The binder covers a patch of strands and adjoining loops on an MmcQ/YjbR family DNA-binding protein from Nocardia. This surface mixes tryptophans and aliphatic side chains with basic residues and a polar loop.

Target sequence: MTATGDDVRSYALALPATTEEFAWGMPIFKVERRLFLTLPEDETSMAVRCPVVDRDELVQAEPDKFWIAGHEANNPWVRVRLAALDDLAEMRDIVLDSWRLAAPASLVADTVEAS

Starting minibinder, 86 residues: PISVRQFADRLGRIADEYEDDIEEGALWWIGALKVGDPALAEKYRAAFLETAEKIIAKHPEARELIERYIAQIEAGEFVEDDEDAQ

Co-folded model of the target and the binder:
């Protein structure tokens, strides 16, 4: 089953302390006050936080799924082609990893314990 | 001239709810300028200015900091942080 922008939005908004707003010409998602996810207007892709070293490894290993927008070359974010993901579980793992990078440590600890 | 991280940190002391937004927005605008994509740079410039006006409306004391930094970006004065991955 191929992930859609609606699937991403539904999952992200179910994460603790997560809100959606429209800014920078697109939907953006924050945990508390920190961005961790964007959905460009056509919603065929998303952008998520990813350390630069890990991002470079993902792009090399799976270039059909991950790429670096040229203007984001030095930013710890990666672009994700939703239709290229294997399933919804892969989409959820990617979104959750980004959420964990942005969320307060106490909130991350509570979420791990509750699952 | 100051770096994006220094700008975001100073703005966060005035308007902490916008610290992350303005940092990411500045990185997008500067990145578009660095790759030489004028249409993308103008898109992010316009969005940055829109966000800046929202911040100033709620925090008028941020105006001087924000306007000075906008002028820095428009002059092409890009100061690197100690490593952007910090």

All structures here are predictions, and the binding outcomes are computed from them rather than measured.

## Design 1

When Glu24Phe + Trp28Gln + Tyr44Trp is modeled, the complex with the target is stabilized. On binder helix 2, position 24 trades a salt bridge to target Arg49 for packing among target Trp24, Leu35, Thr38 and Trp77, a mostly nonpolar setting that should suit phenylalanine. Binder Gln28 hydrogen-bonds to target His71 and Glu72, while Trp44 on helix 3 meets target Trp24 instead of His71. The binder also shifts, and no single mutation can take the credit. All three carry forward.

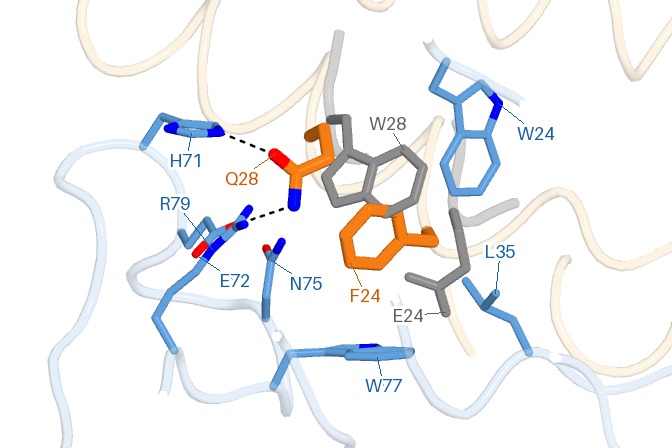
Trp28Gln and Glu24Phe, with old side chains in gray, new ones in orange, and target residues including Trp24, His71, Glu72 and Trp77 in blue. Throughout, dashed lines are the polar contacts of just the one model drawn; a bond that most other predictions lack is treated as absent in the text.

## Design 2

Asp16Pro on the binder: predicted binding is down against the running best. Both residues only graze target Arg33 from helix 2. The binder repositions, its Asp20 switching salt bridges from target Lys30 to Arg34 and its Glu19 leaving target Arg33. These exchanges do not clearly explain the loss.

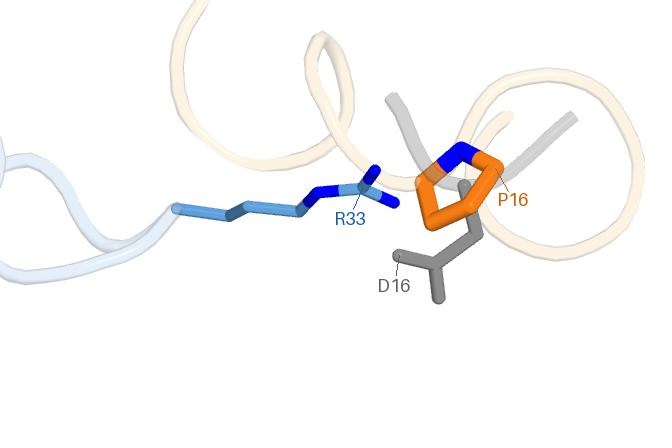
Asp16Pro beside target Arg33, with the old binder laid onto the new pose.

## Design 3

For the Asp16Pro + Gly25Leu + Leu49Ile variant, binding is predicted to improve. Binder Leu25 on helix 2 lies against target Trp24, where glycine makes no lasting contact. The pose shifts and binder Pro16 settles against target Arg33, while position 49 on helix 3 stays off the interface. Since the proline alone is unfavorable, leucine covering the indole is a plausible but untested cause. This becomes the running best.

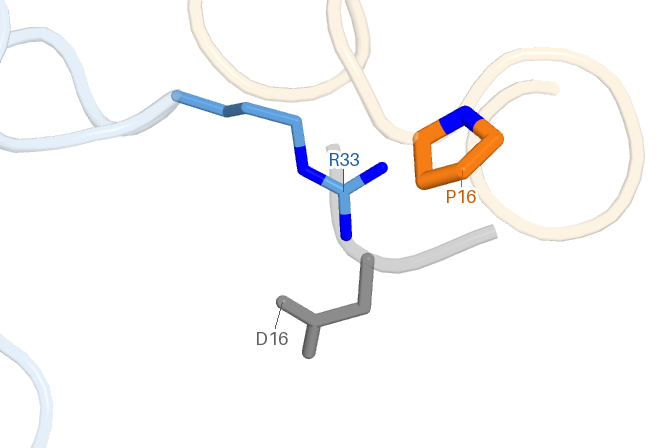
Asp16Pro with target Arg33.

## Design 4

The expected effect of Gln28Ala is weaker binding. Alanine cannot make the glutamine's hydrogen bonds to target His71 and Glu72, and it only brushes the histidine. Binder Val35 loses touch with that histidine too. A longer polar side chain apparently helps hold helix 2 against this loop.

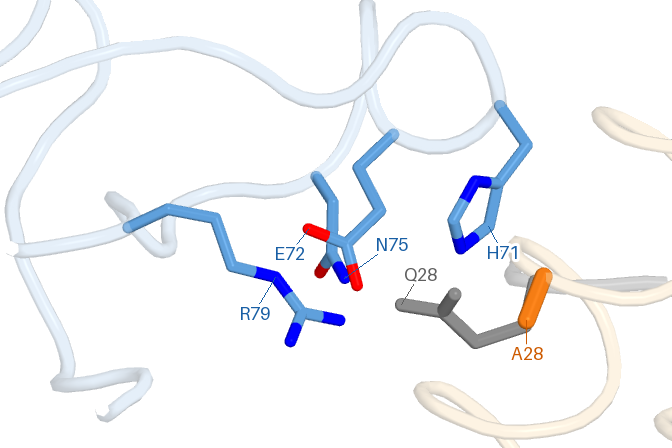
Gln28Ala with target His71, Glu72, Asn75 and Arg79.

## Design 5

The read on Phe24Trp + Gln28Asn + Ala47Met is a predicted loss in affinity. Binder positions 24 and 47 keep their partners, but the shorter Asn28 reaches target His71 without Glu72. On helix 3, Trp44 loses its packing against target Trp24 and Met26, and binder Thr51 loses a hydrogen bond to target Trp24. Shorter reach, added bulk or both may be responsible.

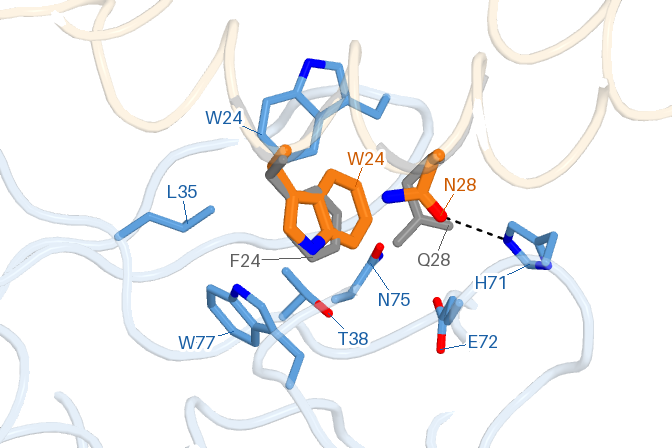
Phe24Trp and Gln28Asn among target residues including Trp24, His71, Glu72 and Trp77.

## Design 6

When Glu17His + Asp21Ser + Glu80Asn is modeled, the complex is destabilized. Binder position 17 still rests on target Arg33, and loop position 80 gives up only a faint contact with target Asn74. Ser21 on helix 2 escapes the like charge of target Glu21, but forfeits a salt bridge to target Lys30 and packing against target Trp24, which may cost more.

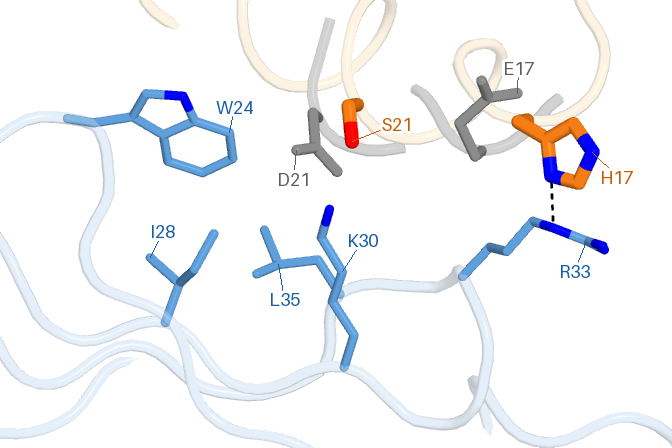
Asp21Ser and Glu17His with target Trp24, Ile28, Lys30, Arg33 and Leu35.

## Design 7

Phe24Met + Gly31Gln + Ala47Leu on the binder: predicted binding is far below the running best. Beforehand, binder Phe24 and Ala47 both touch target Trp24, and binder Gly31 skims target His71. The mutant cannot be placed reliably on the target, so there are no new contacts to explain the drop.

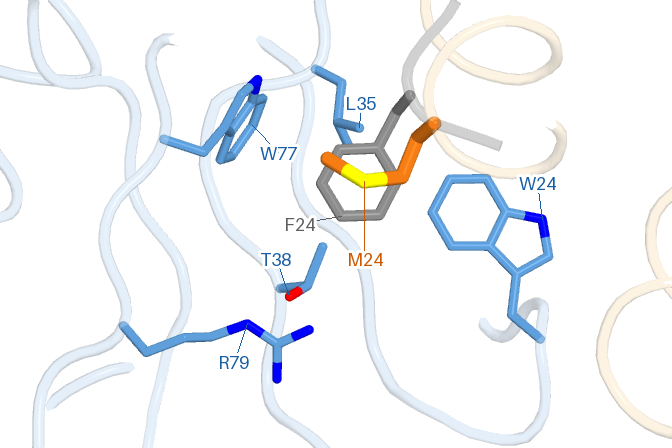
Phe24Met with target Trp24, Leu35, Thr38, Trp77 and Arg79.

## Design 8

For the Glu80Ser variant, binding is expected to deteriorate. This binder loop residue loses its marginal contact with target Asn74, and binder Asp20 loses a hydrogen bond to the backbone of target Leu35. The local change is too small to explain the result convincingly.

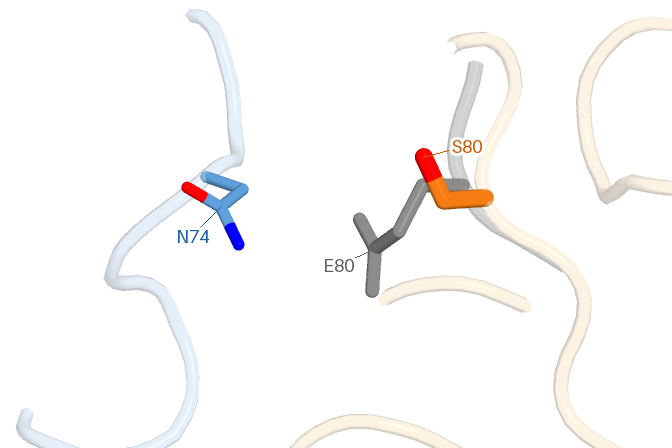
Glu80Ser with target Asn74.

## Design 9

The predicted effect of Leu27Asn is stronger binding. Both side chains sit against target Asn75 from helix 2, and an amide may suit that polar neighbor better than leucine does. Binder Asp21 also no longer lies close to target Glu21, which may ease repulsion. Asn27 joins the running best.

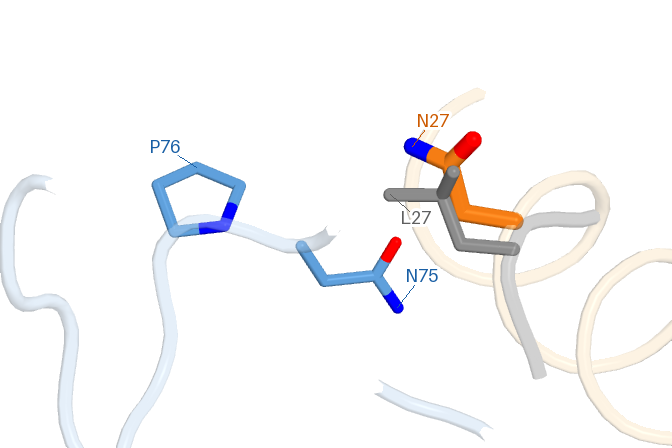
Leu27Asn beside target Asn75 and Pro76.

## Design 10

The read on Phe24Val + Asn27Thr + Ala32Trp is a large loss in predicted affinity. Binder Val24 still touches target Trp24 but no longer reaches Leu35 or Trp77, probably leaving that hydrophobic site underfilled. Binder Leu40 also leaves target His71. New contacts from binder Thr27 to target Glu72 and from binder Trp32 to target Gly70 evidently do not compensate.

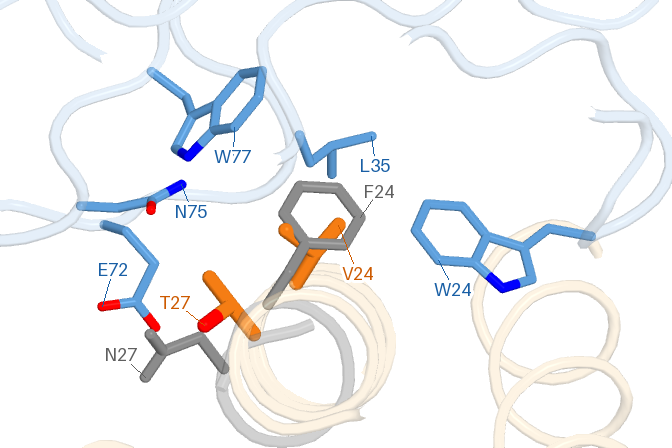
Phe24Val and Asn27Thr with target Trp24, Leu35, Glu72, Asn75 and Trp77.

## Design 11

When Asp20Val is modeled, the complex is destabilized. On helix 2, the aspartate forms salt bridges with target Arg34 and Arg49 and hydrogen-bonds to the backbone of target Leu35. Valine merely lies against target Arg34 and Leu35, which suggests that packing cannot replace a carboxylate in this basic corner.

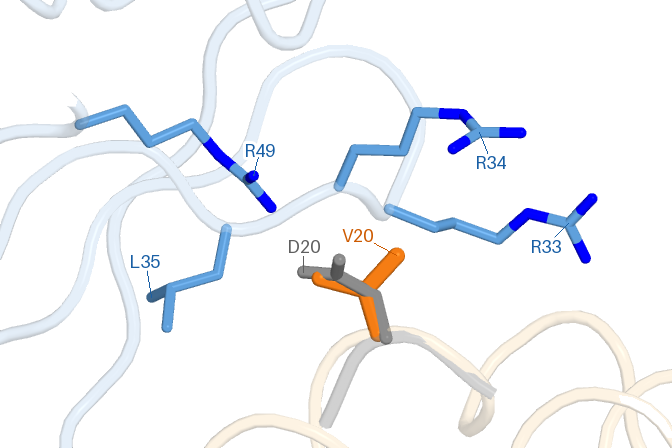
Asp20Val with target Arg33, Arg34, Leu35 and Arg49.

## Design 12

Asp21Gln + Leu40Gln on the binder: predicted binding is up against the running best. Binder Gln21 gives up the salt bridge to target Lys30 but touches both that lysine and target Trp24, and a neutral amide may sit more comfortably near target Glu21. Position 40 on helix 3 stays against target His71. Binder Gln28 and the backbone of Asn27 gain hydrogen bonds to target Asn75, which may also help. Both mutations carry forward, their separate effects unknown.

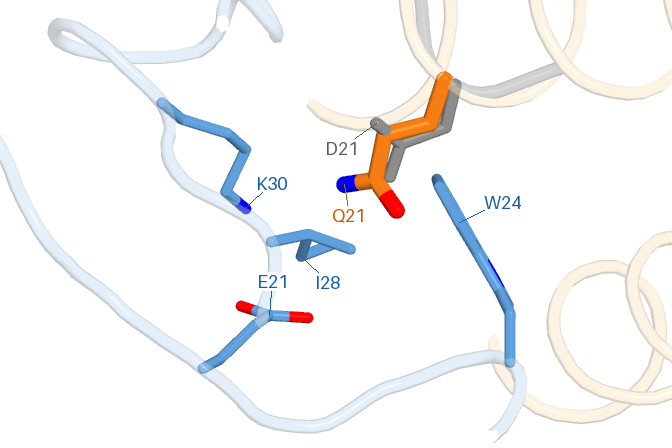
Asp21Gln with target Glu21, Trp24, Ile28 and Lys30.

## Design 13

For the Pro16Ala + Ala32Asp + Val35Arg variant, predicted binding deteriorates sharply. All three helix 2 positions disengage, losing light contacts with target Arg33 and His71 and the valine's packing against target Gly70. The binder shifts, its Gln28 parting from target His71 and its Asn27 losing the hydrogen bond to target Asn75. The new charges may disturb the fit against this loop.

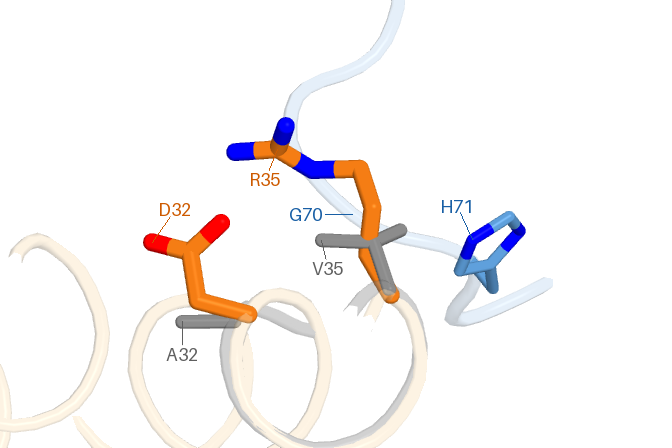
Val35Arg and Ala32Asp with target Gly70 and His71, the old binder laid onto the new pose.

## Design 14

The expected effect of Glu17Lys + Leu25Met + Gln40Phe is weaker binding. Binder Met25 and Phe40 keep their respective target partners, Trp24 and His71, while binder Lys17 brings a positive charge against target Arg33. That pairing may be costly, as may the lost hydrogen bonds from binder Asn27 to target Asn75 and from binder Trp44 to target His71.

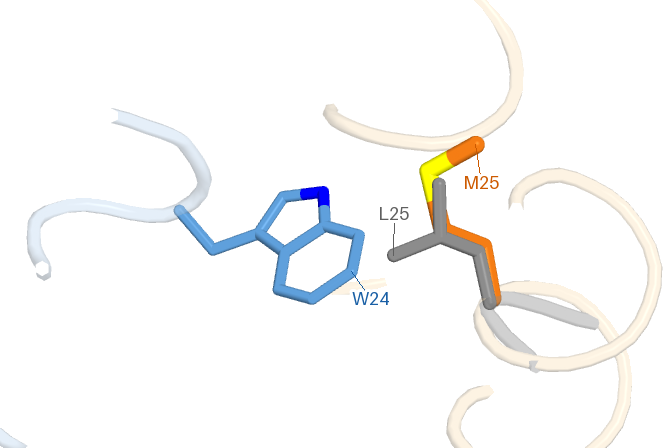
Leu25Met beside target Trp24.

## Design 15

The read on Asp20Glu + Phe24Ile + Leu25Ala is a large predicted loss in affinity. Each mutated residue keeps its partners, so the contacts explain little of the drop, although binder Asn27 and Gln28 lose their hydrogen bonds to target Asn75. The smaller isoleucine and alanine may cover target Trp24 less completely.

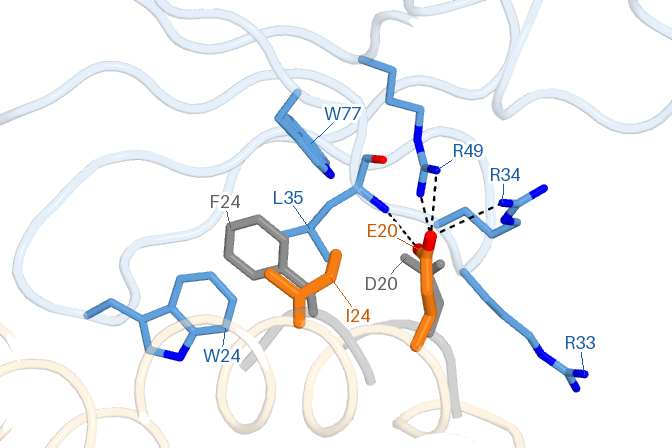
Asp20Glu and Phe24Ile among target residues including Trp24, Arg34, Arg49 and Trp77.

## Design 16

When Gln28Lys is modeled, the complex is destabilized. Lysine gains a salt bridge to target Glu72, but gives up the hydrogen bonds to target His71 and Asn75 and approaches the positive charge of target Arg79. A neutral amide that both donates and accepts hydrogen bonds seems the better match.

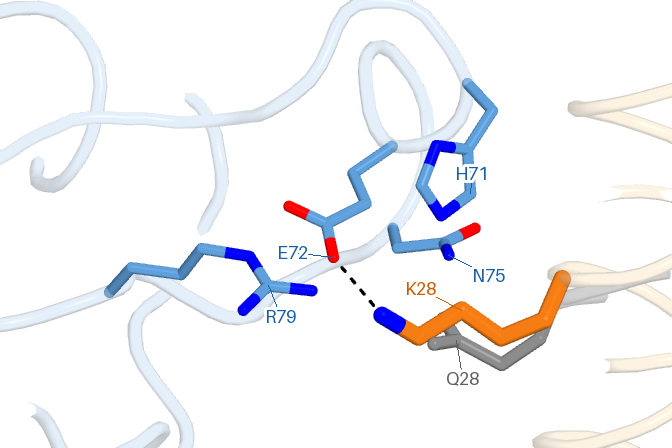
Gln28Lys with target His71, Glu72, Asn75 and Arg79.

## Design 17

Leu25Ile + Ala47Leu on the binder: predicted binding is far below the running best. Both positions still touch target Trp24, from helices 2 and 3, but the hydrogen bonds to target Asn75 disappear and binder Trp44 loses its packing against target His71. Branching near the backbone at 25 or extra bulk at 47 may spoil the fit around the indole.

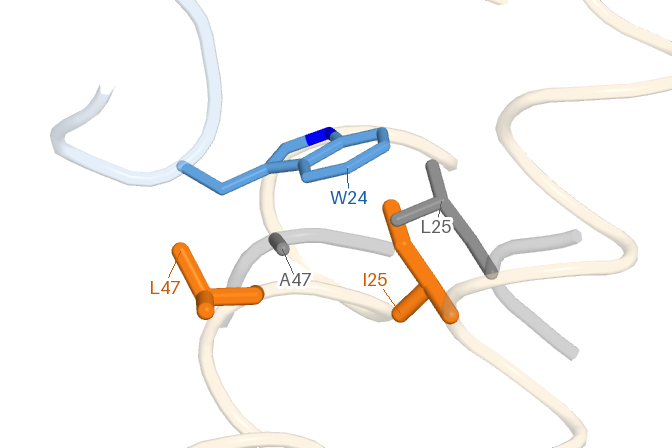
Leu25Ile and Ala47Leu with target Trp24.

## What the target wants

The best overall is design 12, predicted to bind far better than the start. It carries Asp16Pro + Asp21Gln + Glu24Phe + Gly25Leu + Leu27Asn + Trp28Gln + Leu40Gln + Tyr44Trp + Leu49Ile.

Final sequence: PISVRQFADRLGRIAPEYEDQIEFLANQWIGALKVGDPAQAEKWRAAFIETAEKIIAKHPEARELIERYIAQIEAGEFVEDDEDAQ

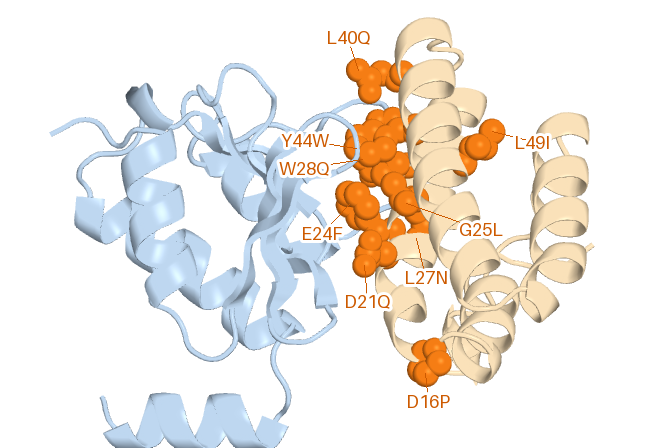
The final complex, with the target in pale blue, the binder in pale orange, and side chains that differ from the start as orange spheres.

The predictions favor a close fit around target Trp24, supplied by binder Gln21, Phe24, Leu25, Ala47, Glu50 and Thr51. Phe24 also reaches target Leu35 and Trp77. An aromatic ring of that size at 24, leucine at 25 and a small residue at 47 appear preferred, although these positions are only varied alongside others.

Polar contacts flank this center, and single mutations support three choices: binder Asp20 against target Arg34 and Arg49, Asn27 beside target Asn75, and Gln28 linking target His71, Glu72 and Asn75. Binder Val35, Gln40 and Trp44 cover target Gly70 and His71 in the same loop.

The predictions argue against removing the acid at binder position 20 or, for unclear reasons, at 80, and against shortening Gln28 or making it positive. More tentatively, they disfavor replacing Phe24, enlarging Ala47 and adding charges at 32 and 35.